# Substitutions in a helical minibinder against a DUF1877 family protein

The starting design was a 79-residue minibinder whose two helices lay against a DUF1877 family protein from Myxococcaceae.

Target sequence: MGLDASYQALPGGSPLLELARRNIGVGGWLMSVTRLLRAPREETLAPGAPESDELLLLDAVRDLLRTRPDLATQQVDLGRRWDHLHFVLSDRRRNAQGTEDDSLAGIAIHGEAEIAPHVVAPQGVPLRYTRPETVERIARMLEAVRFDALREHFTFKRLSDAAVYKCPREEGIDEAWQWLTERFDRFRAFYVTAAKHGDGVLVCVD

Starting binder sequence: MSKKEELKRESILEEIERLSKKLGKKIQEYNAVAGMYNKMIKNGKYTAKMVEAYLLLLEKQAINIGLIIEEIIATANKL

Predicted starting complex, target first:
């Protein structure tokens, strides 16, 4: 078991973000549609509020999916190996001291800003949203990466010294690198496409 | 089979298990939304916009489920 990281393109001007910030039930949609469409707790179904928010939610979902059907496939999954990718993309690959900043690599993996205190994954990790402006900068950074050149930093000793989450066994380093190479191509393509559309990125760690 | 090959196989099996769990969760989410849609239809009070919203949402969920299935198959082919 462990924490998986997944990424979903989402336009910055979407009413869904605003609804999620003010309504706990709507915040669940950014993780799972089922949570958004569940009624809030029974006490929040008091007269005048819950049905109105549900209709606003349905309208926002419809408008988004009707105008942006491509978003259904604009996502990427790093599974439990998100910290492997962060390590090689960041200054951590040169120094076992870990990251100290909000560098573009850190934002690409972890997200830019929390959406709201109540918008959390089931395991309690807050959801983050990366603004379209920052997504553009991340896309340019990822396009400049020569991923094959980073292989020399991806060693058991270096990963272990840096306390990388779910550090592979020494015998499994080559497999981990092959997986990561393939997934980096998807990760880069995801951010480049999101930037091209002017989208932000929803980051879920769960 | 060498220790290296055994660890590679274990890694593949772990990934299949992770993806299969994710698949199960996404199917449960799909069924919940389908149930809400069917309940709305049975109640008889809805608009064309509400019908479209639910069907577009179910379509997105089905595409995501399909993507997970493809990933499981691709992972299994490494065995």

Binder helix 1 presented Lys4, Arg18 and Lys22 to target aspartates, then continued towards the target's hydrophobic Val33 and Leu37. Helix 2 rested along the target helix bearing Leu58, Arg62 and Leu65, while the binder's Glu52 and Glu71 paired with target arginines. All structures were computational predictions, and all effects were calculated from their interfaces rather than measured. Each round altered the best design so far, termed the incumbent, and was judged against it.

## Round 1: p.Lys78Gln

Binder Lys78, near the end of helix 2, had no consistent target contact. Its replacement by glutamine was predicted to be strongly deleterious. The variant could not be placed reliably on the target, and the starting contacts did not explain why.

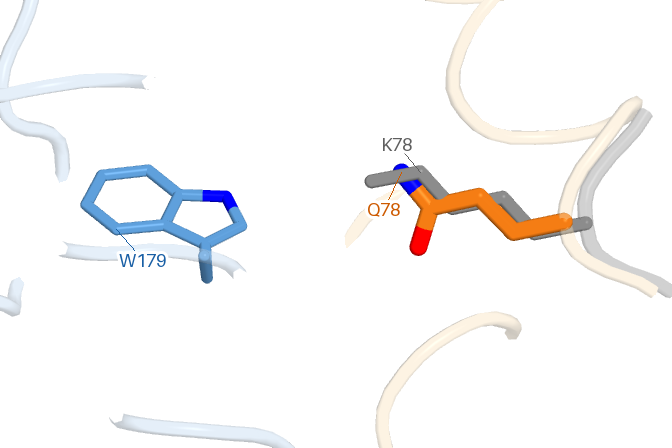
The p.Lys78Gln variant is overlaid on the incumbent's pose near target Trp179, with the old side chain gray, the new one orange and the target blue. In every panel, a dashed line is a polar contact in that particular model; the text follows the consensus of the predictions, so the two can differ.

## Round 2: p.Lys49Arg and p.Gln61Ile

In binder helix 2, Lys49 lay against the similarly charged target Arg62, and Gln61 grazed target Val33. Introducing arginine and isoleucine, respectively, had a strongly deleterious predicted effect. Arg49 gained a salt bridge to target Asp59 but remained beside Arg62, while Ile61 made no lasting contact. The cost could not be assigned to either substitution.

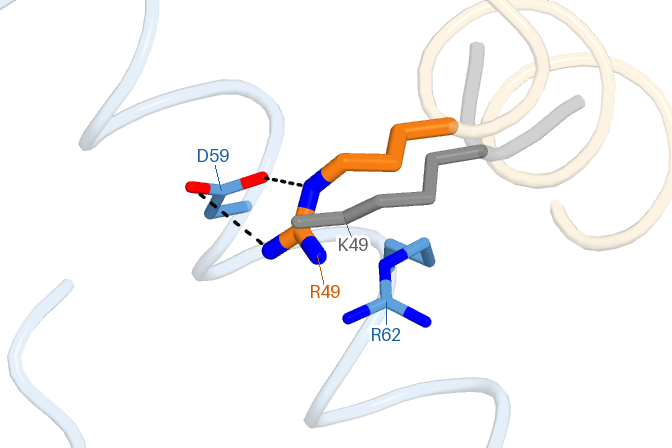
Binder p.Lys49Arg is shown with target Asp59 and Arg62.

## Round 3: p.Lys8Asn and p.Gln61Val

Asparagine replaced Lys8 in helix 1, which had brushed target Glu175 and Gln178, and valine replaced Gln61 beside target Val33. The pair was predicted to be highly deleterious, and no dependable binding arrangement emerged. Valine's low helix propensity or the lost positive charge may have contributed.

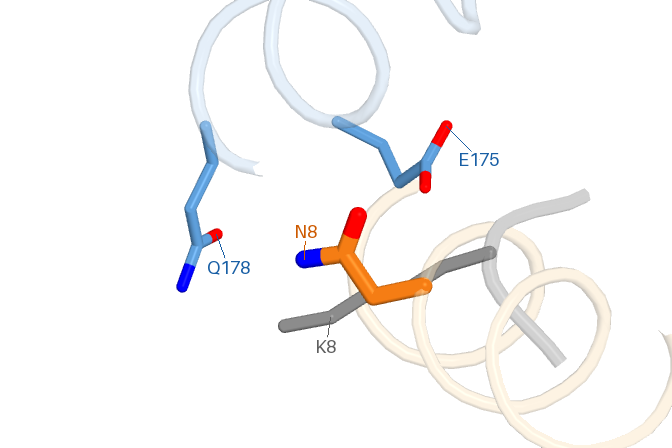
Binder p.Lys8Asn is shown beside target Glu175 and Gln178.

## Round 4: p.Lys60Ile

Binder Lys60, midway along helix 2, rested against target Leu65 and Ala72. Isoleucine here was predicted to be deleterious. It retained Leu65 but lost Ala72, and binder Glu52, Ala53 and Leu56 each lost some packing, although binder Tyr54 gained a hydrogen bond to target Glu54. The shorter, branched side chain probably lacked the necessary reach.

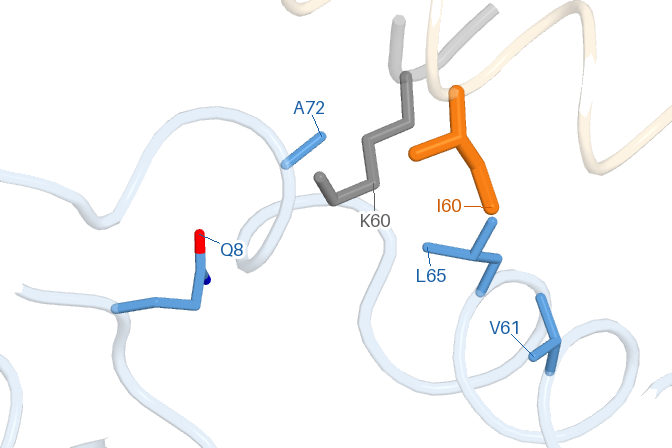
Binder p.Lys60Ile is shown among target Gln8, Val61, Leu65 and Ala72.

## Round 5: p.Leu57Phe

Leu57 in binder helix 2 contacted target Val33. Exchanging it for phenylalanine was predicted to be strongly deleterious, leaving the binder's placement uncertain. The larger ring may have been difficult to accommodate in this particular sequence background.

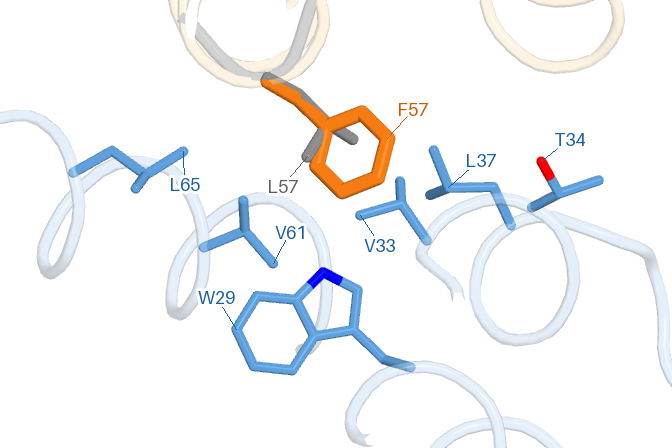
Binder p.Leu57Phe is overlaid on the incumbent's pose near target Trp29, Val33, Leu37, Val61 and Leu65.

## Round 6: p.Ser11Gln

Binder Ser11, in helix 1, formed hydrogen bonds with target Arg81 and Glu175. The prediction for glutamine was strongly deleterious. Gln11 still touched Glu175 but made neither bond. A longer side chain may have suited this polar site poorly, though the lost bonds need not have been the whole cause.

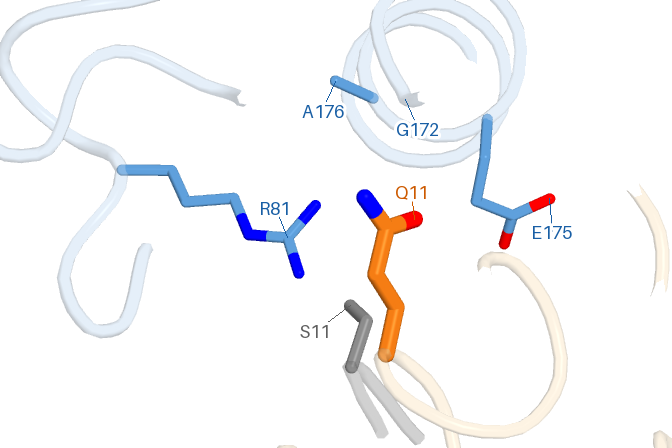
Binder p.Ser11Gln is shown with target Arg81, Gly172, Glu175 and Ala176.

## Round 7: p.Glu52Gln and p.Leu57Phe

Glutamine replaced Glu52 in helix 2, which had formed salt bridges with target Arg62 and Arg66, and phenylalanine again replaced Leu57 beside target Val33. Together they were predicted to be highly deleterious, with no trustworthy model of the complex. Because Phe57 alone had behaved similarly, the cost of removing the charge remained unknown.

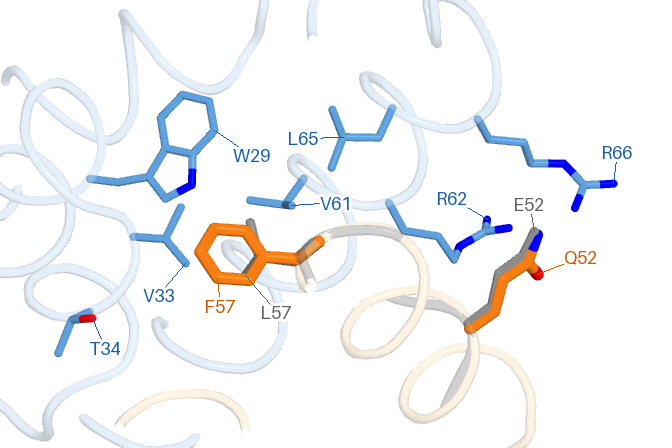
Binder p.Glu52Gln and p.Leu57Phe are overlaid on the incumbent's pose near target Val33, Val61, Arg62 and Arg66.

## Round 8: p.Gln61Leu

Binder Gln61, in marginal contact with target Val33, was changed to leucine. This substitution was predicted to be beneficial, and the variant became the incumbent. Leu61 had no persistent target contact, so the gain was presumably indirect. Leucine favors helices more than the β-branched isoleucine and valine do, and it may have steadied helix 2.

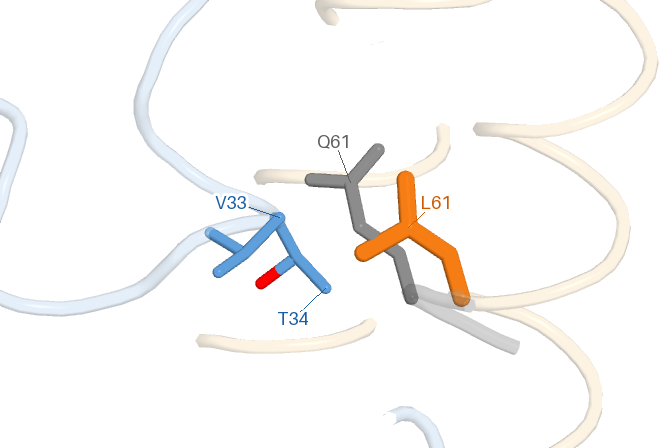
Binder p.Gln61Leu is shown near target Val33 and Thr34.

## Round 9: p.Lys26Gln and p.Ala53Leu

Binder Lys26 in helix 1 had no regular target partner, whereas Ala53 in helix 2 sat against target Leu58 and Arg62. Changing them to glutamine and leucine was predicted to be strongly deleterious. The complex could not be modelled with confidence. Crowding at the alanine site was a plausible cause, but that substitution was not tested alone.

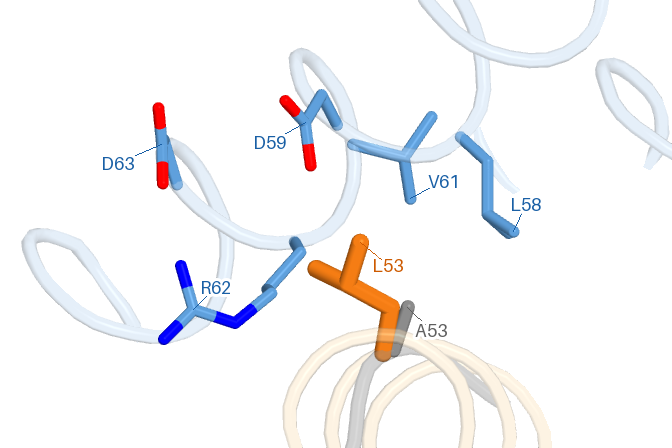
Binder p.Ala53Leu is overlaid on the incumbent's pose beside target Leu58, Asp59, Val61 and Arg62.

## Round 10: p.Leu7Val and p.Leu57Ile

Valine replaced Leu7, which had touched target Glu171 from helix 1, and isoleucine replaced Leu57, which by then only skimmed target Val33, Val61 and Leu65. The predicted effect was beneficial, and both were carried forward. Val7 contacted target Arg169 as well as Glu171, Ile57 settled against target Val33 and Val61, and binder Glu29 regained contact with target Thr34. Either substitution could have improved the fit by changing shape while remaining hydrophobic.

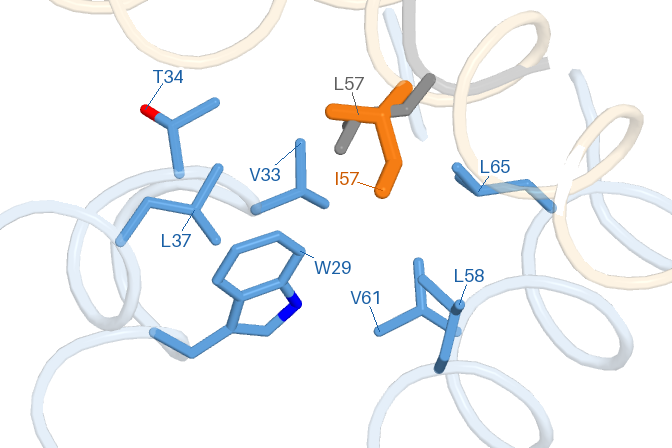
Binder p.Leu57Ile is shown among target Val33, Thr34, Leu37, Val61 and Leu65.

## Round 11: p.Lys4Met and p.Leu61Pro

Binder Lys4, early in helix 1, formed a salt bridge with target Asp174, while Leu61 lay at the fringe of target Val33. Methionine and proline at these respective positions were predicted to be severely deleterious. No reliable orientation was obtained. Proline probably disrupted helix 2, and methionine could not supply the charge, but their contributions were not separated.

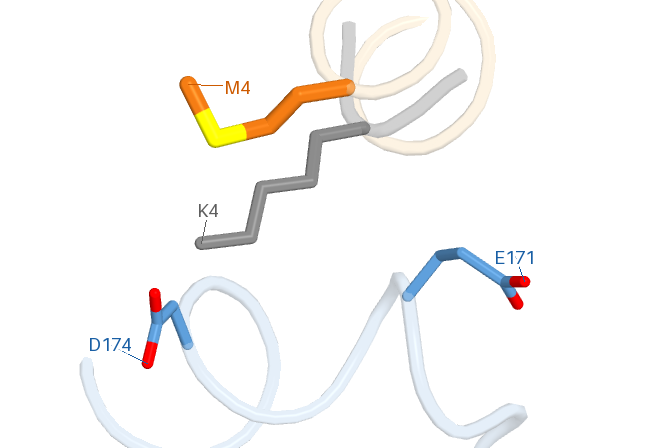
Binder p.Lys4Met is overlaid on the incumbent's pose near target Glu171 and Asp174.

## Round 12: p.Arg18Asn and p.Glu52Tyr

Binder Arg18 in helix 1 formed salt bridges with target Asp4 and Asp77 and lay against target Gly79 and Arg80; binder Glu52 paired with target Arg62 and Arg66. Their conversion to asparagine and tyrosine was predicted to be strongly deleterious. The binding geometry became uncertain, plausibly because both helices had lost complementary charges.

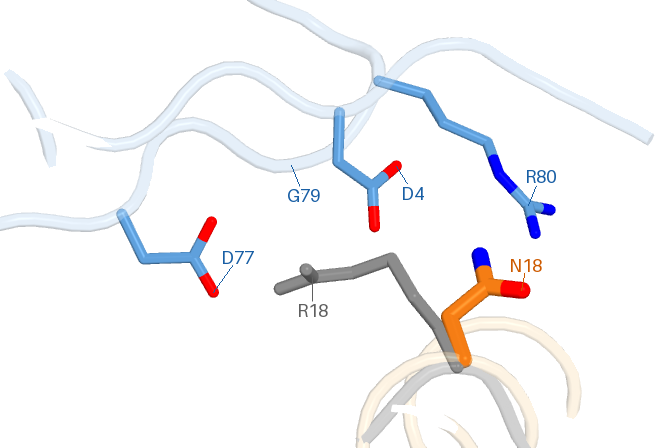
Binder p.Arg18Asn is overlaid on the incumbent's pose with target Asp4, Asp77, Gly79 and Arg80.

## Round 13: p.Ile57Phe

Phenylalanine was introduced in place of binder Ile57, which contacted target Val33 and Val61. It was predicted to be neutral, and isoleucine was retained. The ring met target Trp29, Val61 and Leu65; binder Met50 gained contact with target Leu55, while binder Glu29 lost target Thr34. The contrast with round 5 suggested that tolerance of the ring depended on the rest of the binder, which now carried Val7 and Leu61.

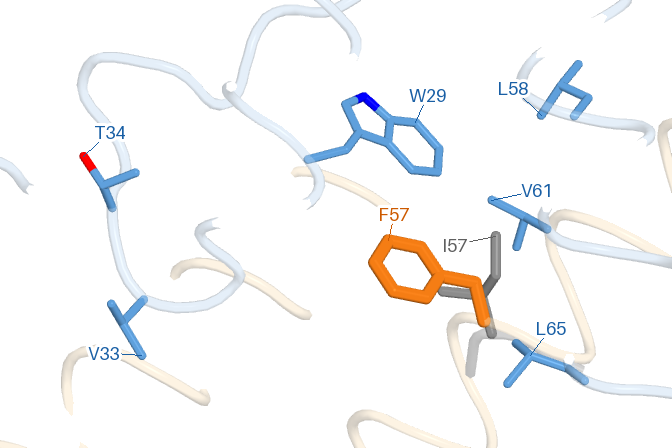
Binder p.Ile57Phe is shown among target Trp29, Val33, Val61 and Leu65.

## Round 14: p.Arg18Glu and p.Glu71Asn

Glutamate replaced Arg18, the partner of target Asp4 and Asp77, and asparagine replaced Glu71 in helix 2, the partner of target Arg183 and Arg186. A strongly deleterious effect was predicted, and the variant lacked a credible placement. Repulsion between Glu18 and the target aspartates was a likely factor, possibly compounded by the loss of charge at binder position 71.

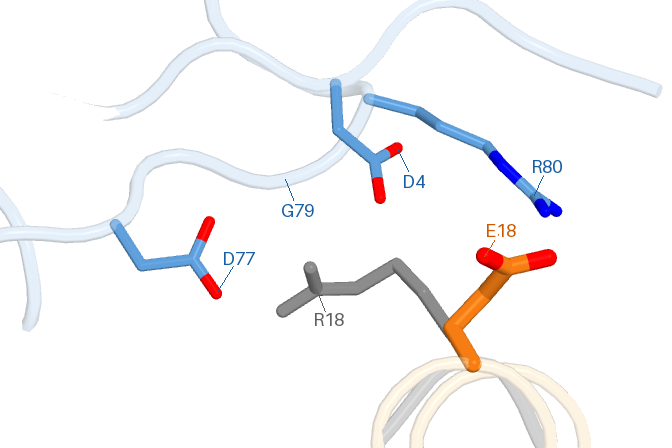
Binder p.Arg18Glu is overlaid on the incumbent's pose with target Asp4, Asp77, Gly79 and Arg80.

## Round 15: p.Lys60Tyr and p.Glu71Asp

Binder Lys60, then touching target Ala72, became tyrosine, and Glu71, bridging target Arg183 and Arg186, became aspartate. The combination was predicted to be beneficial and entered the incumbent. Tyr60 lay against target Leu65 and Ala72 and formed hydrogen bonds with target Gln8 and Gln75. Asp71 kept only the Arg186 bridge, and binder Ile57 lost contact with target Val33. Tyrosine's ring and hydroxyl could have offset these losses, although neither substitution was assessed alone.

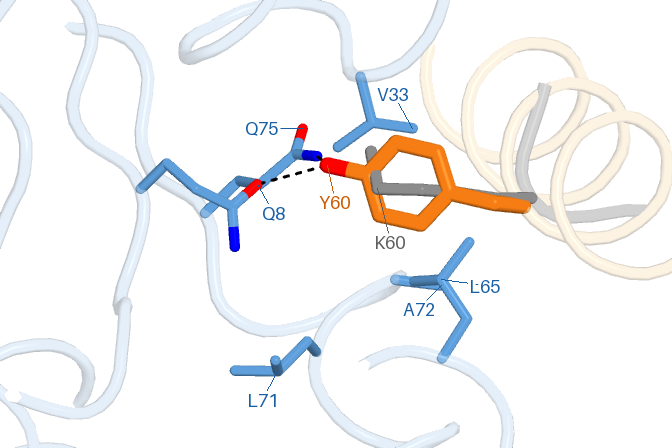
Binder p.Lys60Tyr is shown with target Gln8, Leu65, Ala72 and Gln75.

## Round 16: p.Ser11Lys

Lysine took the place of binder Ser11, still hydrogen-bonded to target Arg81 and Glu175. The prediction was neutral, so serine stayed. Lys11 touched Glu175 without either bond, binder Ile57 lost contact with target Leu37, and binder Lys3 no longer sat near the like-charged target Arg169. Unlike glutamine, lysine may have compensated through its positive charge near Glu175, although the two were tested in different backgrounds.

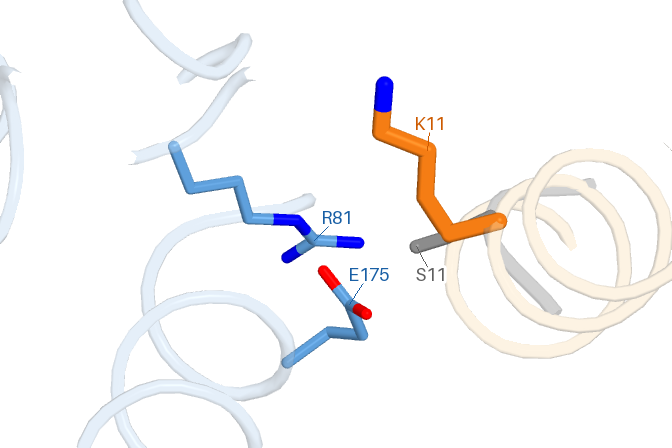
Binder p.Ser11Lys is shown beside target Arg81 and Glu175.

## The combined substitutions

The best design carried p.Leu7Val, p.Leu57Ile, p.Lys60Tyr, p.Gln61Leu and p.Glu71Asp. It ranked far above the starting design, and its interface was predicted with confidence.

Final binder sequence: MSKKEEVKRESILEEIERLSKKLGKKIQEYNAVAGMYNKMIKNGKYTAKMVEAYLLILEYLAINIGLIIEDIIATANKL

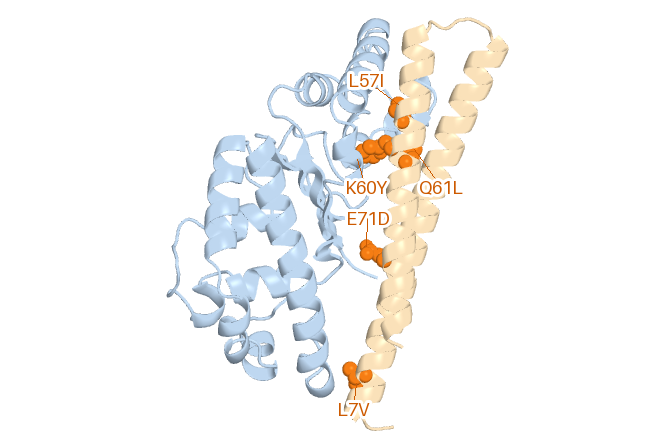
The final complex is shown with the target pale blue, the binder pale orange and the side chains that differ from the start as orange spheres.

Along binder helix 1, the predictions favored positive residues facing target aspartates: Lys4 at Asp174, Arg18 at Asp4 and Asp77, and the unvaried Lys22 at Asp77. A compact Val7 and a hydrogen-bonding Ser11 accompanied them, with lysine also tolerated at position 11.

Along helix 2, the favored designs had a small Ala53, a hydrophobic Ile57, a helix-forming Leu61 and, at position 60, a tyrosine able to combine packing with hydrogen bonding. Acidic residues at 52 and 71 met target arginines, and Lys78 paired with target Glu182 in the final model.

The predictions disfavored glutamine at binder positions 11 and 78 and isoleucine at 60, while phenylalanine at 57 was at best neutral. Evidence from paired substitutions also argued, less directly, against enlarging Ala53, placing proline or β-branched residues at 61, and removing or reversing the binder's salt-bridging charges.